Swaps in a minibinder against an Actinosynnema polyketide cyclase

The target was the Actinosynnema protein "polyketide cyclase / dehydrase and lipid transport", possibly just one domain of it.

Target sequence: MRDDEVAPRADRPAHPFDTLGFGHPERGYSPAMTTYTYRAPVDLPAQRLFEFVARPENLTEHLPGIEPTGVRVDESVRRVTWDGGEAVVTEDGAGCSRIEVRLEAEQTPERQRELQEAVAALSHLAAAEVDSQAARSGDGWY

Starting minibinder: SEEDLRRAERIFEEFMEEVERESDLRRKIEIFKRYYREMLEIAERAGGLSFKQPFYPYLYAMRRVYRRLRRELAA

Predicted starting complex, target first:
């Protein structure tokens, strides 16, 4: 039963975004990078989902190329950023949220699917953690 | 394991039958909490929750039912 995930949308075309580093093109040019974006509803309160996603270990387990010490968290807008990507969590009604992940990576045929799977994994694990806490306490069901 | 999967399937079927027979939203929610605790025990014995575990779809399906009940209760 895996069809209740919101279908991923084809997202905006890749933007040439050259902020990776100065002094970079000693080889004549940077490798081509493509921006992958995926947005999905999550049946969790935004704050609960954000708290899970904001922990670097959860990001690095599921998204490639993230240096844990390079993860920056902006709680005021529920945004997590790292070199080459960001995740933004927003409220989407009573007890629901949306997550949007943007990732710059070298293009492969599998990249969009891998991003969708990573976001699904993060979302499911966040829900499992929140539900487990509620089950143990007997209080905190949302 | 195959035993865990069969147990999860049995729990899910019993949950759906009992929740369908109940007419009261709050009682349905209490039914969910009871059965979901059993599902979480399976996950703990299997080494923790992973969406790739064979029994995870049952746990997810139960959660979807619960979330719908909570939205109905709040309406």

Nothing was measured experimentally; all structures and binding effects are computational predictions.

1. F32M/R70E: predicted binding deteriorated sharply versus the running best, here the starting design. F32 in binder helix 2 had rested against target W141, and R70 in helix 3 against target Y142. The mutant could not be placed reliably. Losing a ring and reversing a charge beside these aromatics could each have hurt, but the effects were not separable.

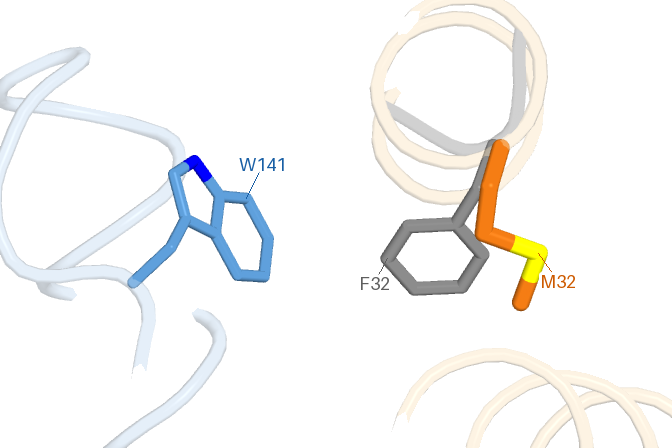
F32M beside target W141, with the mutant overlaid on the earlier pose, the old side chain gray, the new one orange and target residues blue. Dashes in these pictures mark polar contacts in a single prediction; a bond that most other predictions lack is treated as absent in the text.

2. Consequence of Y66K: weaker predicted binding. The helix 3 tyrosine had leaned on target W141. Lysine kept that contact and also touched and hydrogen-bonded to Y142, but the pose shifted. Despite new contacts elsewhere, binder R37 lost its hydrogen bond to the target's A135 backbone, and binder R63 lost those to the D43 backbone and Y142. The ring may have helped set the docking geometry.

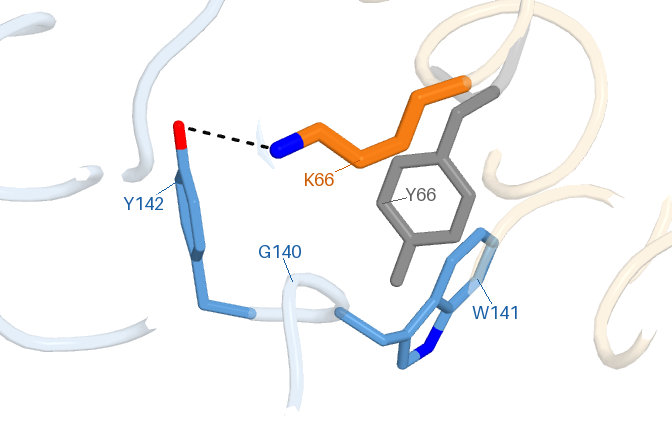
Y66K with target G140, W141 and Y142, the old binder overlaid on the new pose.

3. Looking at Y66N, the predicted verdict on binding was unfavorable. No dependable pose emerged. Asparagine is short and polar, and probably could not cover the indole of target W141 as tyrosine had.

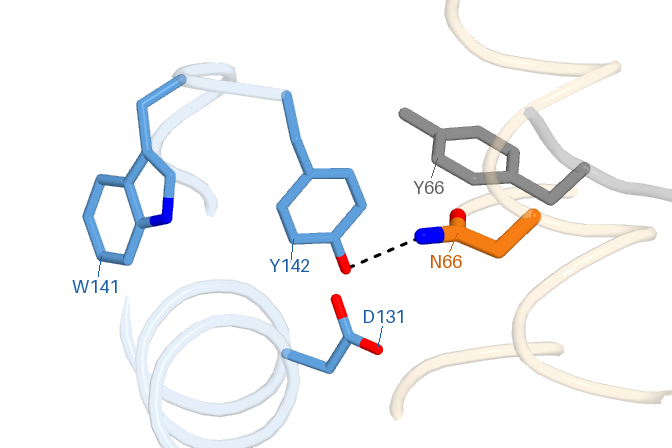
Y66N with target D131, W141 and Y142.

4. R37V/R63H: modelled binding fell far below the running best, and the docking became uncertain. R37 in helix 2 had hydrogen-bonded to the target's A135 backbone. R63 in helix 3 had formed a salt bridge with target D131, hydrogen-bonded to the D43 backbone and Y142, and touched A127. Valine has no side-chain donor, and histidine is shorter and mostly neutral, so either swap could have been costly.

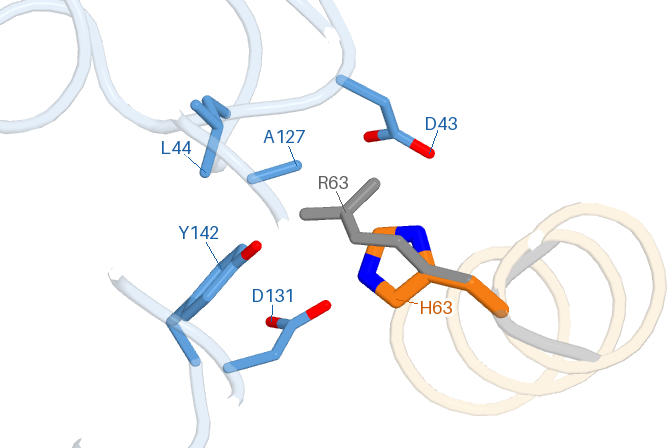
R63H overlaid on the earlier pose, with target D43, A127, D131 and Y142.

5. Consequence of F51R: greatly weakened predicted binding. F51, in the loop between binder helices 2 and 3, had lain against A121 and H124 on the target helix. With arginine the model found no convincing arrangement, which suggested that a long, charged side chain suited this patch poorly.

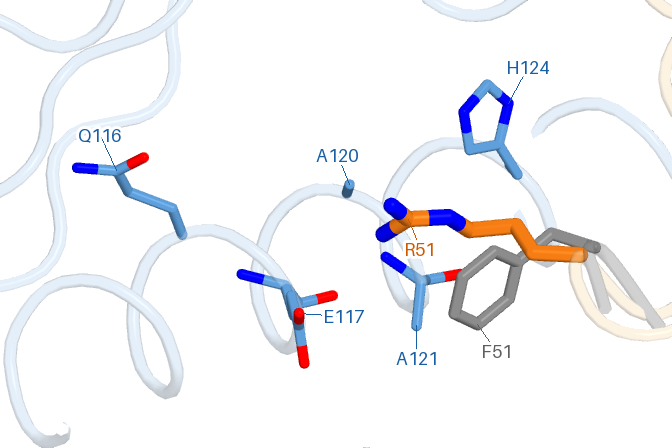
F51R overlaid on the earlier pose, near target E117, A121 and H124.

6. Looking at F51P/F55Y, the predicted verdict was strongly favorable, and this mutant became the running best. Proline kept the contact with target H124 and exchanged A121 for L125, while binder R63 left target A127. Position 55, in helix 3, made no lasting target contact as either residue. Proline may have stiffened the loop while offering a compact nonpolar surface, but neither swap was tested alone, so the credit belonged to the pair.

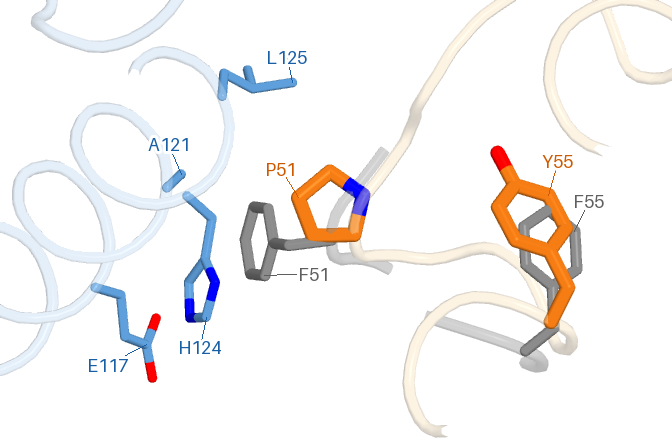
F51P/F55Y with target A121, H124 and L125.

7. F32M/Y56Q: predicted binding dropped steeply from the running best, leaving no trustworthy pose. Binder F32 had touched target W141, while Y56 in helix 3 had both lain against and hydrogen-bonded to target H124. Glutamine can hydrogen-bond but has no ring face to offer. With aromatics removed from two patches at once, neither could be singled out.

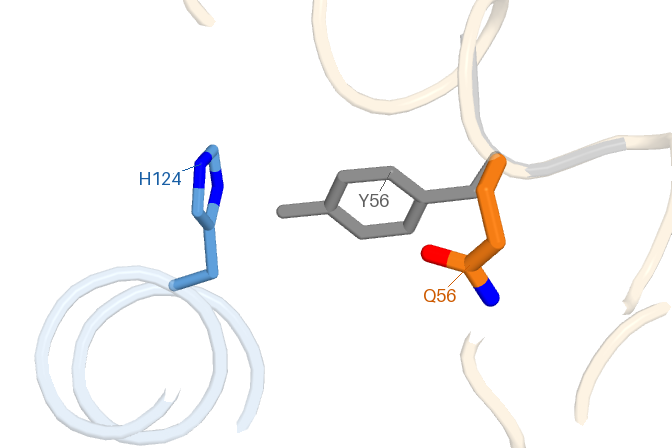
Y56Q overlaid on the earlier pose, beside target H124.

8. Consequence of E44Q: essentially preserved predicted binding. Neutralizing this helix 2 glutamate removed a salt bridge to target R136, while binder R63 regained target A127. The bridge apparently contributed little, as is common for ion pairs exposed to water. The swap was not carried forward.

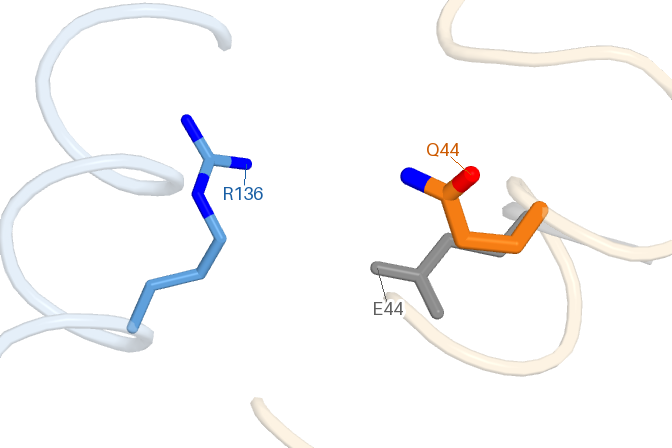
E44Q beside target R136.

9. Looking at Y66F/R71F, the modelled verdict was strongly unfavorable. In helix 3, F66 touched target W141 and Y142 but lacked the hydrogen bond that Y66 made to the Y142 backbone in the running best. F71 gave up a salt bridge with target D43 for contact with A94 and C96. Binder R63 and R70 now paired with D43, whereas R67 lost both that salt bridge and its hydrogen bond to the Y142 backbone, and P51 left target L125. The added nonpolar contact seemed poor compensation for a rearranged polar network.

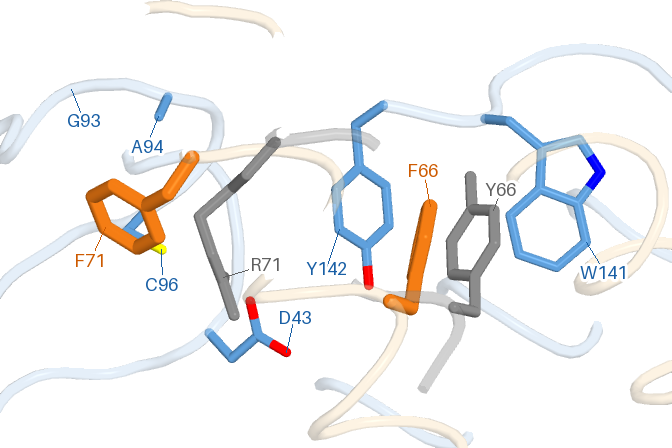
Y66F/R71F with target D43, A94, C96, W141 and Y142.

10. I11V: predicted binding improved over the running best, and the swap was kept. Neither residue at this helix 1 position engaged the target. Binder R63 recovered its contact with target A127, but that had also happened with E44Q to no benefit, so the contacts did not explain the gain. Removing a methyl group may have adjusted the binder's internal packing.

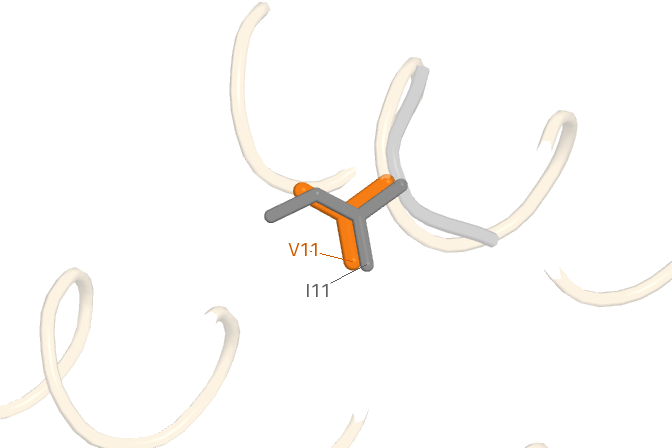
I11V, with no target residue close enough to be drawn.

11. Consequence of R63Y: much weaker predicted binding, with no reliable placement on the target. This time the binder's arginine was changed alone. Tyrosine could neither form the salt bridge with target D131 nor readily reproduce the hydrogen bonds to D43 and Y142. The position appeared to need a long, positively charged donor, consistent with the earlier mutant containing R63H.

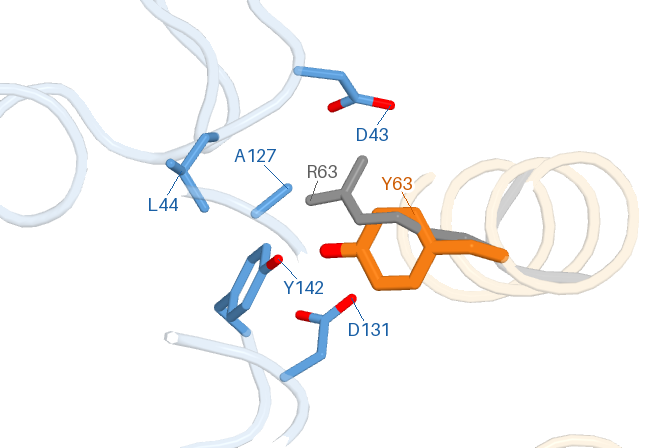
R63Y overlaid on the earlier pose, with target D43, A127, D131 and Y142.

12. Looking at Y36E, the predicted verdict was heavily unfavorable, and the binder's position became uncertain. Y36 in helix 2 had sat against target D131 and W141. Glutamate removed the ring and would have put a negative charge beside the aspartate, so lost packing and repulsion were both plausible causes.

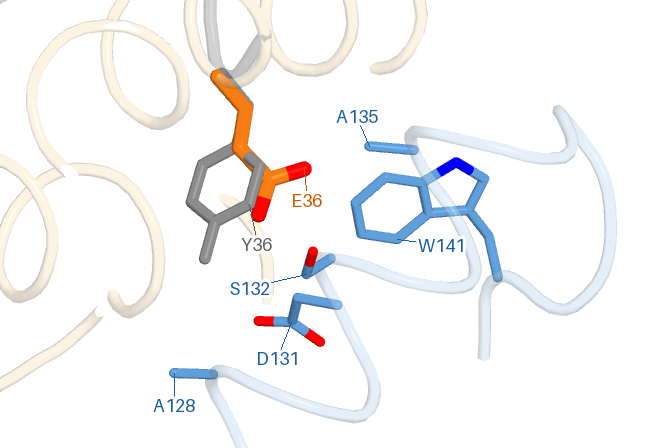
Y36E overlaid on the earlier pose, with target D131, S132, A135 and W141.

13. R70V: computed binding deteriorated markedly versus the running best. The binder's arginine had lain along target Y142 and hydrogen-bonded to its backbone. Valine only grazed that residue, and binder P51 also lost target H124. Reach and a polar tip seemed to matter here, and a short hydrophobic side chain supplied neither.

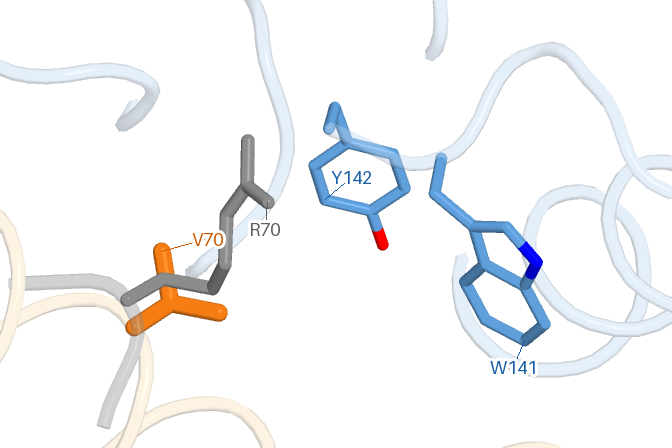
R70V with target W141 and Y142.

14. Consequence of Q53K: strengthened predicted binding, and a new running best that also carried I11V, F51P and F55Y. Neither glutamine nor lysine at this binder loop position made a persistent target contact, so the contacts offered no explanation. An effect on loop shape, or long-range attraction to the acidic target, was possible.

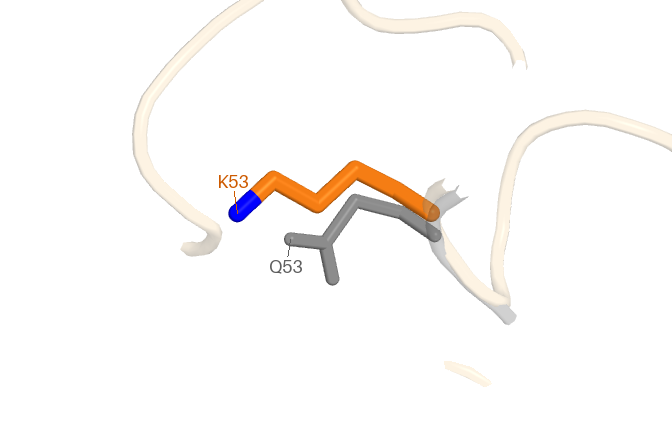
Q53K, with no target residue close enough to be drawn.

15. Looking at K33M, the predicted verdict was very unfavorable, with no credible pose. K33 in helix 2 had rested against target W141. Methionine is similar in length and might have been expected to do the same, so the charge probably mattered, perhaps through attraction to the indole face or to nearby target D139.

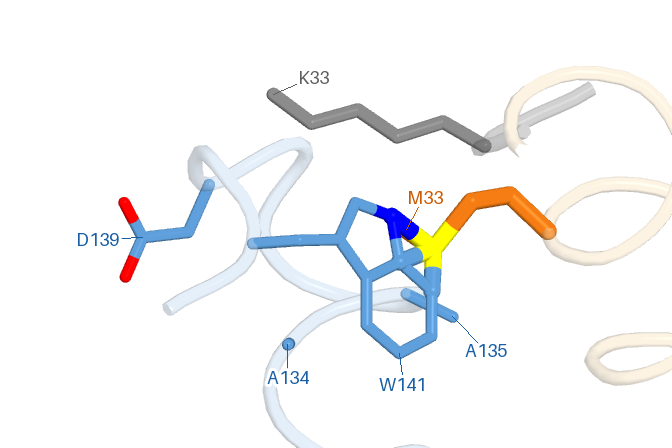
K33M with target A134, A135, D139 and W141.

16. P51E/R70F: predicted binding fell well short of the running best, by a large margin, and the docking was unresolved. Binder P51 had touched target H124, and R70 target Y142. Glutamate put a charge on the loop's nonpolar contact, while phenylalanine removed one beside Y142. Both changes fitted earlier losses at these positions, though their shares were unknown.

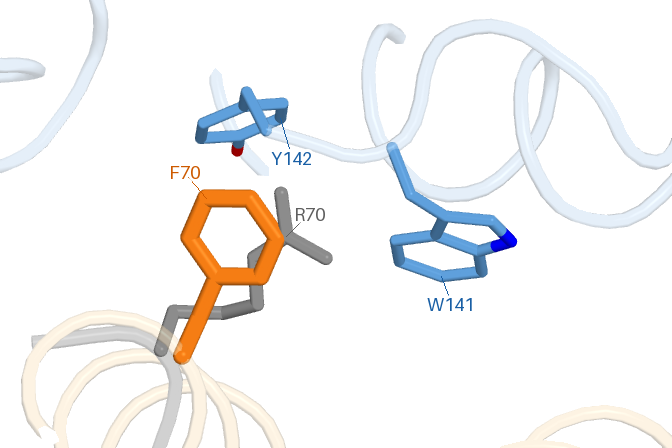
R70F overlaid on the earlier pose, with target W141 and Y142.

17. Consequence of R37E/Y66D: severely weakened modelled binding, without a well-defined complex. Binder R37 had hydrogen-bonded to the target's A135 backbone, and Y66 had covered W141 and bonded to the Y142 backbone. Carboxylates make poor replacements for such donors, and were probably also repelled by the acidic residues near this end of the target.

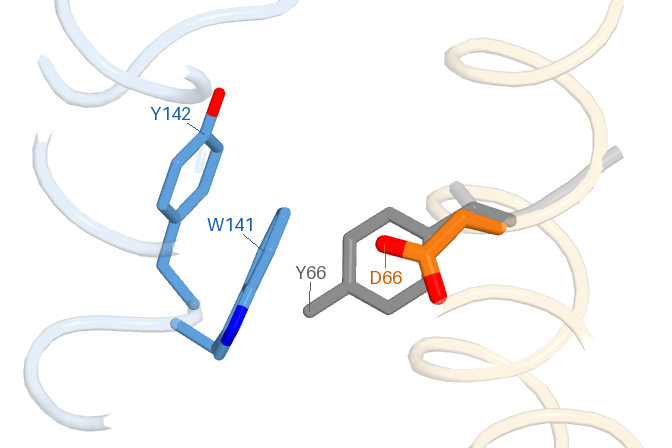
Y66D overlaid on the earlier pose, with target W141 and Y142.

18. Looking at Y56S, the predicted verdict was unfavorable. Serine kept a hydroxyl but was apparently too short to use it: both the hydrogen bond and the ring contact with target H124 disappeared. Binder P51 also let go of H124, and a regained salt bridge between binder E44 and target R136 did not make up the difference.

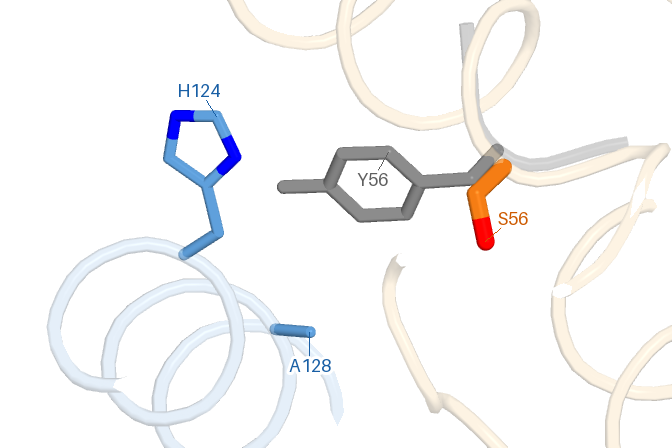
Y56S with target H124 and A128.

19. L49G: predicted binding deteriorated greatly versus the running best. This binder loop leucine had nestled against target A128 and E129, and glycine touched neither. Binder P51 and Y56 both came away from target H124, a loss not offset by binder Y36 reaching A135 or E44 pairing with R136. Leucine probably anchored the loop and positioned its neighbors, while glycine added flexibility.

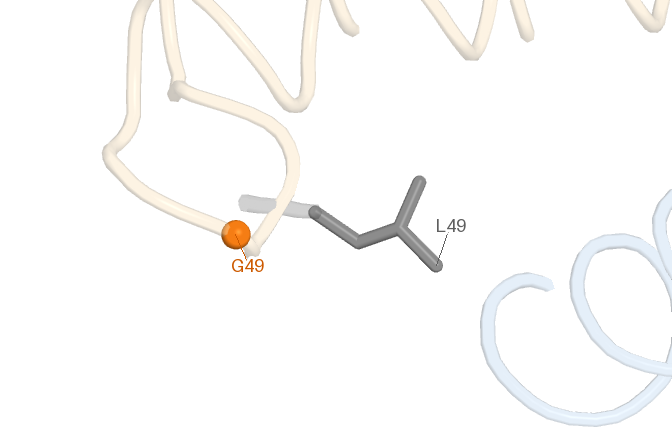
L49G, the old binder overlaid on the new pose, with no target residue close enough to be drawn.

The best design overall was mutant 14, carrying I11V/F51P/Q53K/F55Y. It was predicted to bind far better than the start, with a confidently modelled interface.

Final sequence: SEEDLRRAERVFEEFMEEVERESDLRRKIEIFKRYYREMLEIAERAGGLSPKKPYYPYLYAMRRVYRRLRRELAA

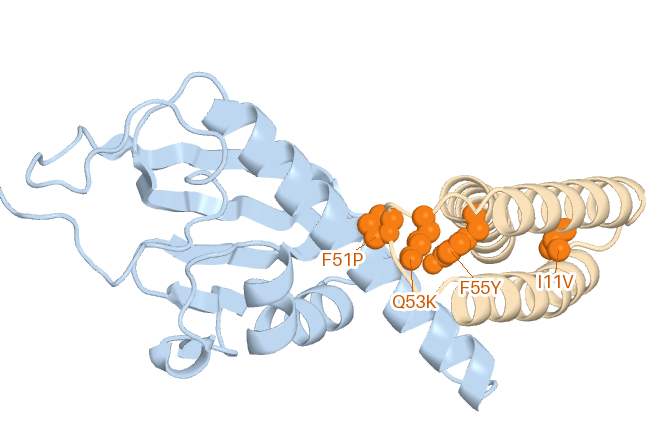
The final complex, with the target pale blue, the binder pale orange and side chains that differ from the start as orange spheres.

Against this target, the predictions favored a binder that held both the helix around H124 and the terminal W141 and Y142. On the helix, they favored binder leucine at 49 against A128 and E129, a nonpolar residue at 51 (proline in the best design), and tyrosine at 56 for its ring and hydrogen bond to H124. Binder Y60 also touched H124 but was never varied. Around target W141, they favored tyrosines at binder positions 36 and 66 and lysine at 33. F32 lay there too, though it was changed only in pairs.

The polar side called for long, positive side chains: binder R63 linking target D43, D131 and Y142, and R70 alongside Y142. Binder R37, R67 and R71 served the target's A135 backbone and D43, but none was tested alone. The predictions disfavored shortening these anchors, replacing arginines with hydrophobic residues, adding acids near target D131 and W141, or charging binder position 51. The salt bridge from binder E44 appeared dispensable. Of the retained swaps only F51P touched the target, so positions outside the interface were also worth exploring once the anchors were in place.